# Design review: a minibinder for a Sphingomonadales PilZ domain-containing protein

Target, the PilZ domain-containing protein: MQDHHSLGAARRATRLKLFEPVLLRVQGLPVRAHLLDLSMTGALAHSDSPPQVGDHVVIEASALSVAGRVMWVRAKRFGVHFDLPLPQFTVDRVVRGD

Starting binder, 85 residues: SLEEEVERYIDQMFPELGIEEEKEEFLEFVRRGAKGFNEEVKRELKRRVNRLKALAISRGLADKLASLTMLENTVLSFFEEVAAQ

Predicted structure:
């Protein structure tokens, strides 16, 4: 019986990045975006129509609903600091891709 | 634990909602729903959040309705995560 742990699967898994489609609401108006990174306190995101620094936004997806403030924008990427921390289970669900 | 996580979230959320006196009854419901999630619990969650929204509106706190929707979605996600265990 082959030991599949020797086939390099662990190295490939450690290089996966988050790219989760979300809906960003800016003053209630929907904008398409993607999450690139997520923690209990914030997110790194990308949009073809990024918000402005200081905007209050709501990030929505099937496992995620969170409000925060845009702290920085650089090109099409932006950082959001959440109004309240997310539960860890929410972060885990989004990262897992459920 | 998942229950500790969602209860911490609820404890942090309710002071911002302006309806703090409703928190303990809501927590009791969440604890009960975690023991047996089904469609009836899901409908009850929606009913309870709708009552909280009506209360918030009556107090002039309509700006908290989005927060109450986030609360509902977070608790539903918790129920689904518990059920998948």
């Amino acid at each position: 019986m082959q030991d599949h742990h020797s086939l390099g699967a662990a190295r490939r898994a450690t290089r996966l990045k988050l790219f989760e489609p979300v809906l960003l609401r800016v003053q209630g108006l929907p904008v398409r975006a993607h999450l690139l990174d997520l923690s209990m306190t914030g997110a790194l995101a990308h949009s073809d129509s990024p918000p402005q620094v200081g905007d209050h936004v709501v990030i929505e997806a099937s496992a995620l609903s969170v409000a925060g403030r845009v702290m920085w924008v650089r090109a099409k990427r932006f950082g959001v600091h959440f109004d309240l921390p997310l539960p860890q289970f929410t972060v885990d669900r989004v990262v897992r891709g459920d | 634990s998942l229950e500790e996580e969602v209860e911490r979230y609820i404890d942090q959320m309710f002071p911002e909602l302006g309806i703090e006196e409703e928190k303990e009854e809501f927590l009791e419901f969440v604890r009960r729903g975690a023991k047996g999630f089904n469609e009836e619990v899901k409908r009850e969650l929606k009913r309870r959040v709708n009552r909280l929204k009506a209360l918030a509106i009556s107090r002039g706190l309509a700006d908290k309705l989005a927060s109450l929707t986030m609360l509902e979605n977070t608790v539903l996600s918790f129920f689904e995560e518990v059920a998948a265990q």

The target site comprised a strand around S65, the D83–P87 loop, and a helix bearing F89, R93 and R96. Binder helix 1 lay along the loop, binder helix 4 ran from the strand to the arginines, and both met at target F89.

All structures and binding effects described here were computed, not measured. Each step made one or two swaps in the template, meaning the best design up to that point.

## Around target F89 and the adjoining loop

In step 1, calculations indicated that E5->V with Q12->S strongly disfavored complex formation. On helix 1, binder E5 had rested against target F89 and hydrogen-bonded to the backbone of Q88 and F89, while binder Q12 only grazed the loop. Valine cannot make those bonds, a possible cause, but the variant could not be placed reliably.

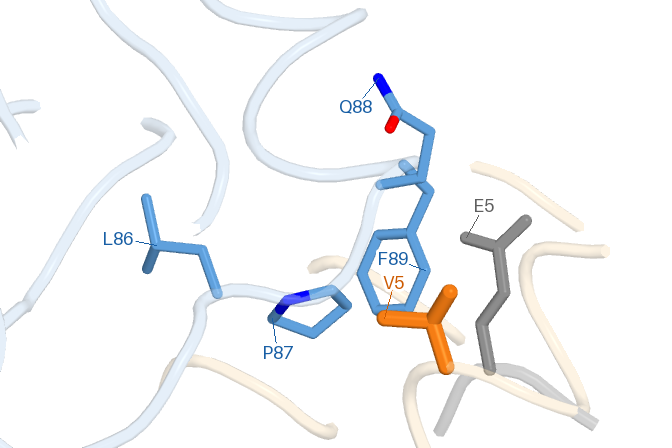
E5->V overlaid on the template's pose, with the old side chain gray, the new one orange and target L86, P87, Q88 and F89 blue. These views use one predicted model apiece and draw its polar contacts as dashes; the text goes by what most predictions agree on, which may be fewer bonds.

For predicted binding, M13->V with F78->Y in step 2 was harmful. Binder M13 had packed against target L84, and F78, on binder helix 4, against target F89. The shorter valine and more polar tyrosine hardly reached those partners, so either loss of nonpolar contact could have been responsible.

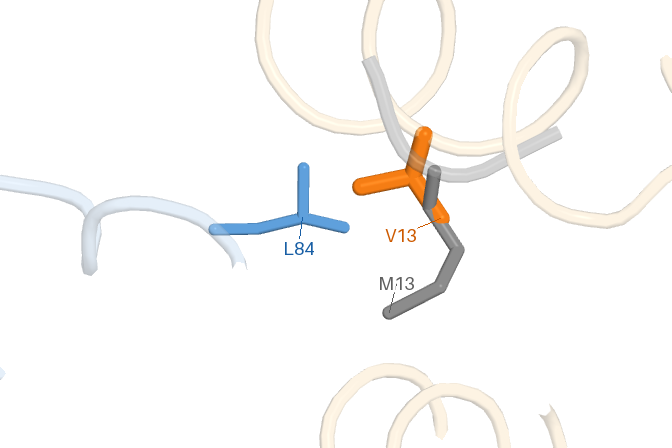
M13->V beside target L84.

Step 3, E5->F with T74->Y, was expected to weaken the complex greatly. No dependable binding mode emerged. Phenylalanine could not supply binder E5's hydrogen bonds, and tyrosine may have been too bulky where binder T74 had fitted against target P87 and F89.

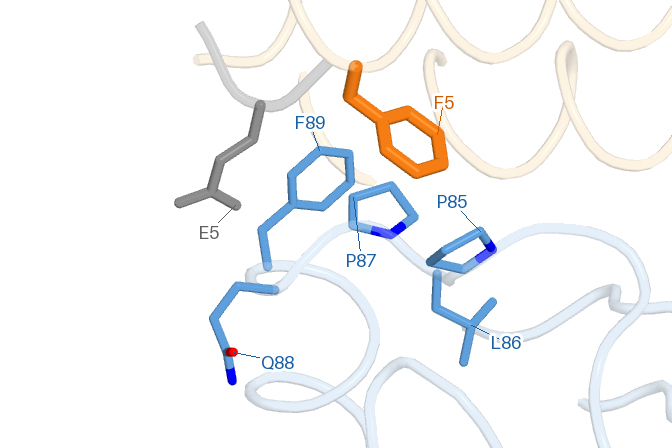
E5->F overlaid on the template's pose near target P87, Q88 and F89.

The step 4 variant, E5->V with E81->K, was modelled as a far worse binder than the template, with no trustworthy placement. Besides removing binder E5's hydrogen-bonding group, it put a positive charge where binder E81 had formed salt bridges with target R93 and R96, plausibly causing repulsion.

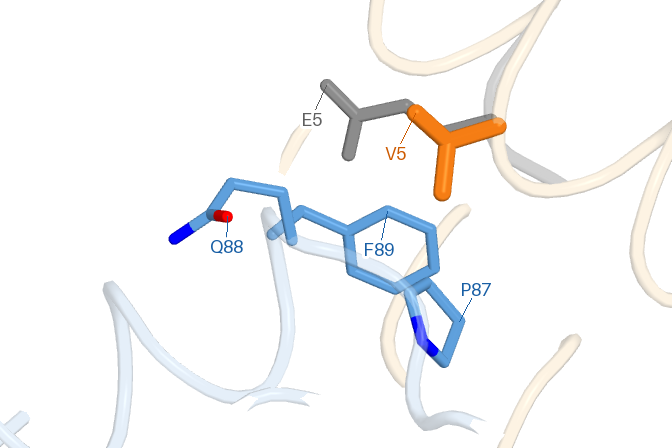
E5->V overlaid on the template's pose near target P87, Q88 and F89.

When step 5 introduced Q12->L and E16->Y, predicted binding improved. Binder E16 had packed against target L84; Y16 kept that contact and also lay against target D83, hydrogen-bonding to it. Binder L12 only brushed target L84. Replacing a negative charge near an aspartate with a hydrogen-bond donor may have helped, although the swaps were not separated. Both entered the template.

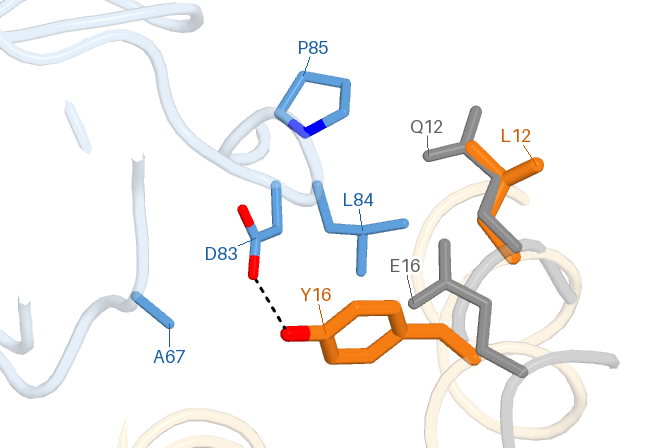
E16->Y and Q12->L near target D83, L84 and P85.

Calculations for step 6 indicated that E5->Q with T74->M disfavored complex formation. Binder Q5 still hydrogen-bonded to the target backbone, but binder M74 lacked threonine's contact with target P87, and binder E81 lost its salt bridge to target R96. Preserving hydrogen bonds at position 5 was apparently insufficient in this pair.

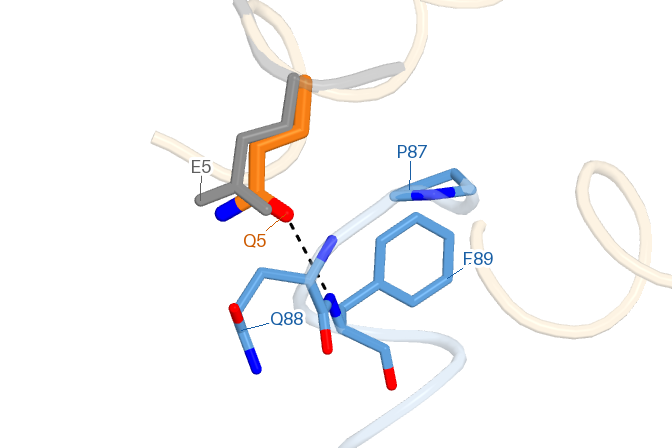
E5->Q beside target P87, Q88 and F89.

## Along the target's strand and loop

In step 7, M13->V with A66->Q was detrimental to computed binding. Binder V13 stayed against target L84 this time. On helix 4, Q66 kept alanine's contact with target V58 and still bonded to target S65, though no longer through the binder backbone. Binder Y16 lost its packing against target D83, a possible indirect cost.

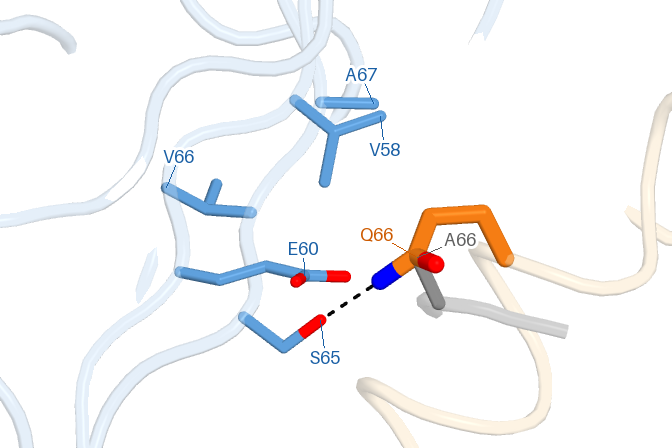
A66->Q near target V58, S65 and V66.

Y16->S with F78->Y, step 8, was expected to destabilize the complex severely, and its position on the target was uncertain. Serine lacked the ring that had covered target D83 and L84, while tyrosine added a hydroxyl where phenylalanine had met target F89. Both ends of that surface may have suffered.

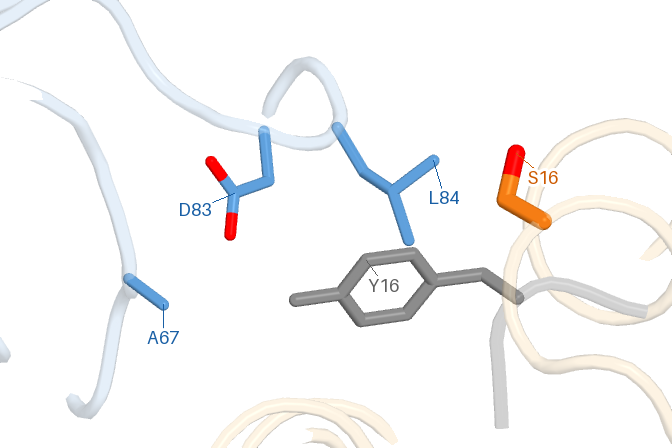
Y16->S near target A67, D83 and L84.

The Y9->W variant of step 9 was a worse predicted binder than the template. Like tyrosine, binder W9 lay against target P87, and it added a hydrogen bond to the backbone of target P85. The contacts did not explain the decline.

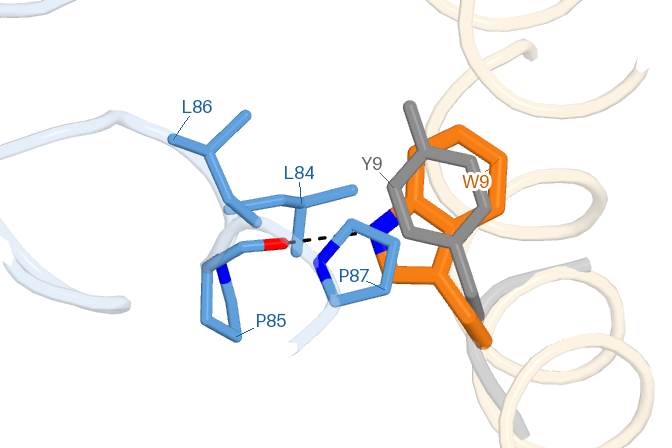
Y9->W beside target L84, P85, L86 and P87.

## The target's arginines and the surface beside them

With E80->Q and E81->D introduced in step 10, predicted binding stayed about the same, and the template was retained. Binder Q80 gave up glutamate's salt bridge to target R93, while binder position 81 switched its bridge from target R96 to R93. One acid may have covered for the other.

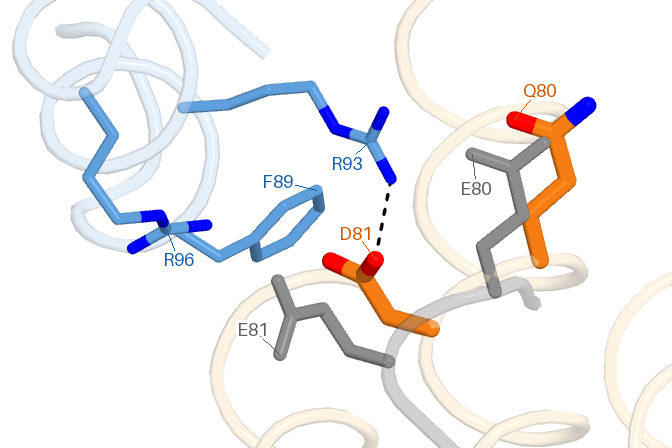
E81->D and E80->Q near target F89, R93 and R96.

In step 11, calculations indicated that E5->D with L12->K made complex formation less favorable. Binder D5 still touched target F89 but lost the bond to its backbone, probably because aspartate is shorter. Binder T74 also lost contact with target F89. Binder K12, like leucine, merely skimmed target L84.

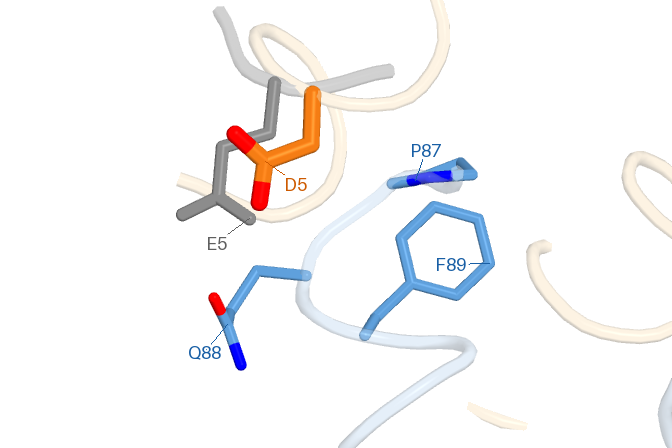
E5->D beside target P87, Q88 and F89.

For modelled binding, L12->V with F78->W in step 12 was very harmful, leaving no credible docked arrangement. Binder L12 had made only glancing contact, whereas binder F78 had sat against target F89. Tryptophan may have been too large there, but its effect was not isolated.

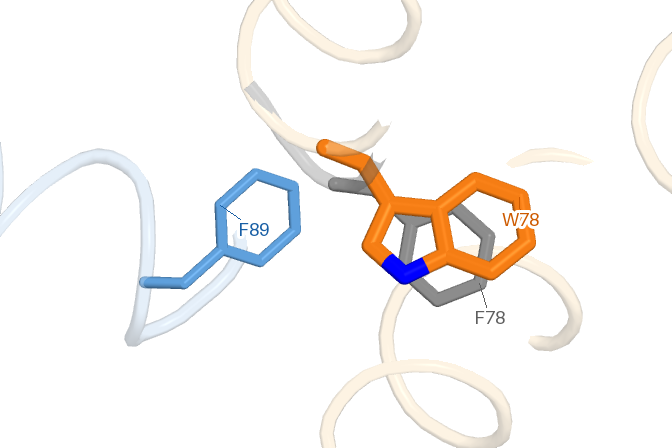
F78->W beside target F89.

Step 13, A66->S with M70->Q, was expected to leave the complex about as stable, and was not carried forward. Binder S66 lost alanine's packing against target V58 and its bond to target S65. Binder M70 had touched target L64 and S65; Q70 touched target S65 and V66 and bonded to the backbone of A67. Gain and loss may have cancelled.

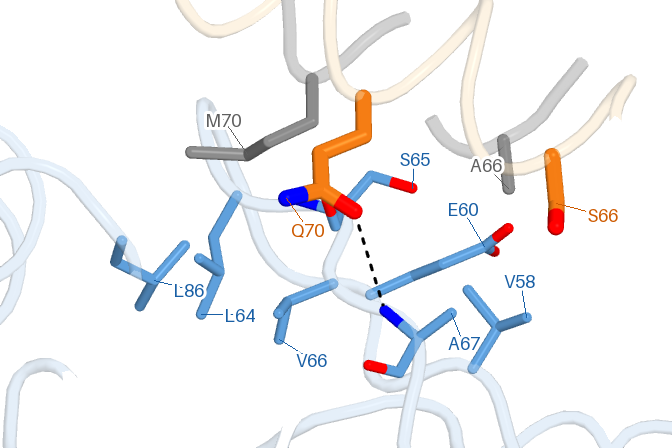
M70->Q and A66->S near target V58, L64, S65, V66 and A67.

The step 14 variant, L12->V alone, was predicted to bind worse than the template. Binder V12 packed against target L84, which leucine had scarcely reached, so the contacts gave no clear reason for the preference for leucine.

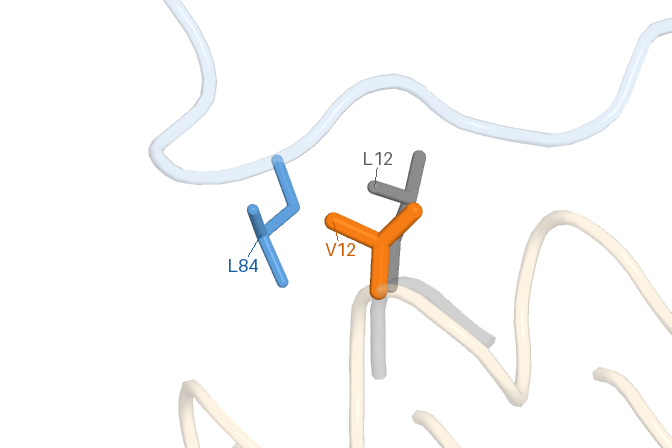
L12->V beside target L84.

When Y16->K was introduced in step 15, predicted binding weakened sharply, and the binder could not be positioned with confidence. This lone swap suggested that binder Y16 mattered for its ring against target D83 and L84, its hydrogen bond, or both. A charge complementary to target D83 was no substitute.

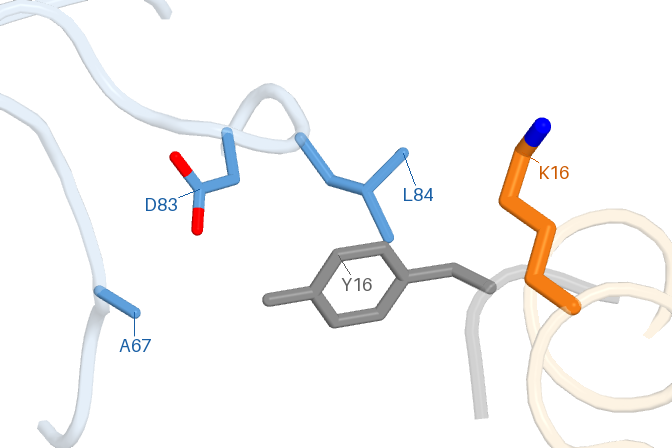
Y16->K near target A67, D83 and L84.

Calculations for step 16 indicated that E80->D with E81->G was roughly neutral toward complex formation, so the template stood. Binder D80 kept the salt bridge to target R93, glycine lost the one to target R96, and binder S77 gained contact with target F89. As in step 10, the R96 bridge appeared dispensable.

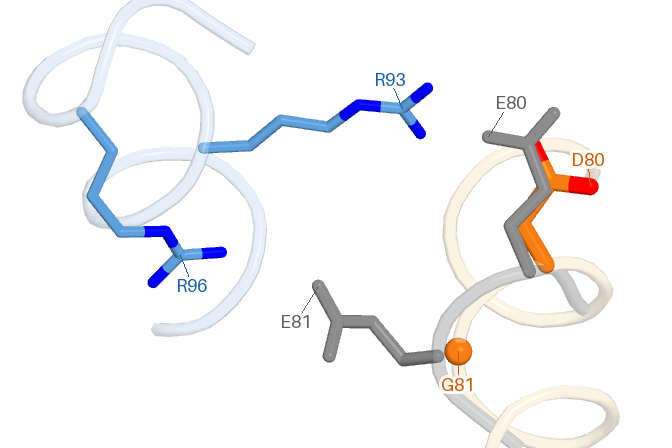
E80->D and E81->G near target R93 and R96.

## The binder's scaffold and the target's strand

For predicted binding, N38->D with A56->V in step 17 was beneficial, and both swaps joined the template. Neither binder position, 38 in a loop or 56 in helix 3, touched the target consistently before or after. Binder E81 gained a salt bridge to target R93. An effect on the binder's fold or charge was conceivable, but direct contacts offered no explanation.

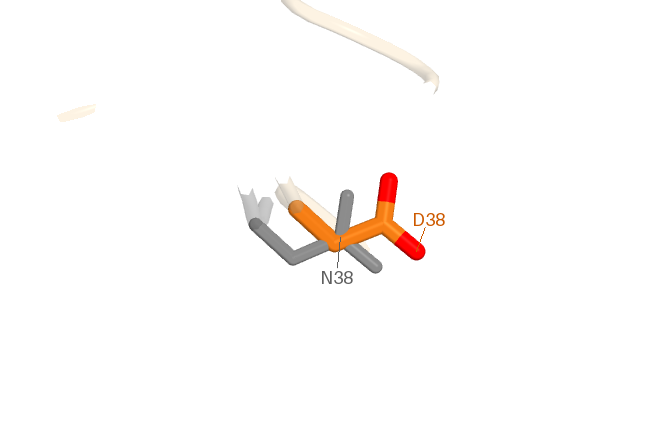
N38->D, with no target residue close enough to be drawn.

M70->D, step 18, was expected to strengthen the complex and was kept. Binder M70 had packed against target L64 and S65; D70 stayed against S65 and hydrogen-bonded to its backbone. Binder L12 also gained contact with target P85. A short hydrogen-bond acceptor may have suited this strand, although glutamine's bond to a different backbone position had brought no net gain alongside A66->S.

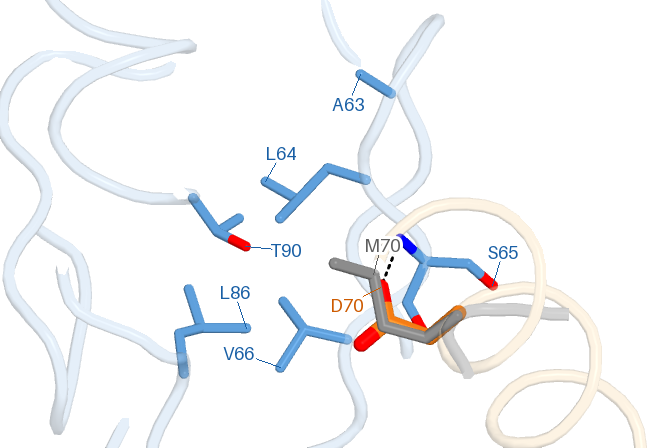
M70->D near target A63, L64, S65 and V66.

## The whole interface

The best design carried Q12->L, E16->Y, N38->D, A56->V and M70->D. It was predicted to bind far better than the starting binder, with a confidently modelled interface.

Its sequence: SLEEEVERYIDLMFPYLGIEEEKEEFLEFVRRGAKGFDEEVKRELKRRVNRLKALVISRGLADKLASLTDLENTVLSFFEEVAAQ

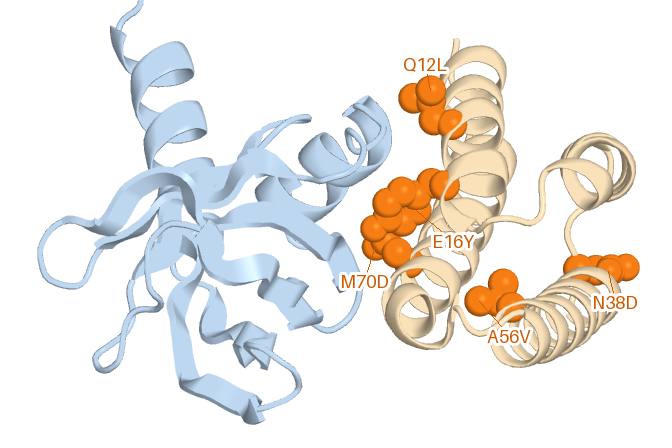
The whole final complex, with the target pale blue, the binder pale orange and side chains that differ from the start as orange spheres.

The predictions favored a largely nonpolar surface over the target's loop and F89: binder L2, V6, T74 and F78 around target F89, binder Y9 on target P87, and binder M13 on target L84. Single swaps supported tyrosine over tryptophan at binder position 9, leucine over valine at 12, and, most strongly, tyrosine over lysine at 16.

At the edges, they favored acids able to reach the target backbone: aspartate at binder position 70 for target S65 and, judging from paired swaps, glutamate at 5 for target Q88 and F89. Binder positions 80 and 81 tolerated changes that left an acid paired with target R93. Binder D38 and V56 helped as a pair from outside the interface.

On evidence from paired swaps only, the predictions argued against nonpolar or shorter residues at binder position 5, valine at 13, larger side chains at 74 or 78, and lysine at 81. An added contact alone did not ensure better predicted binding.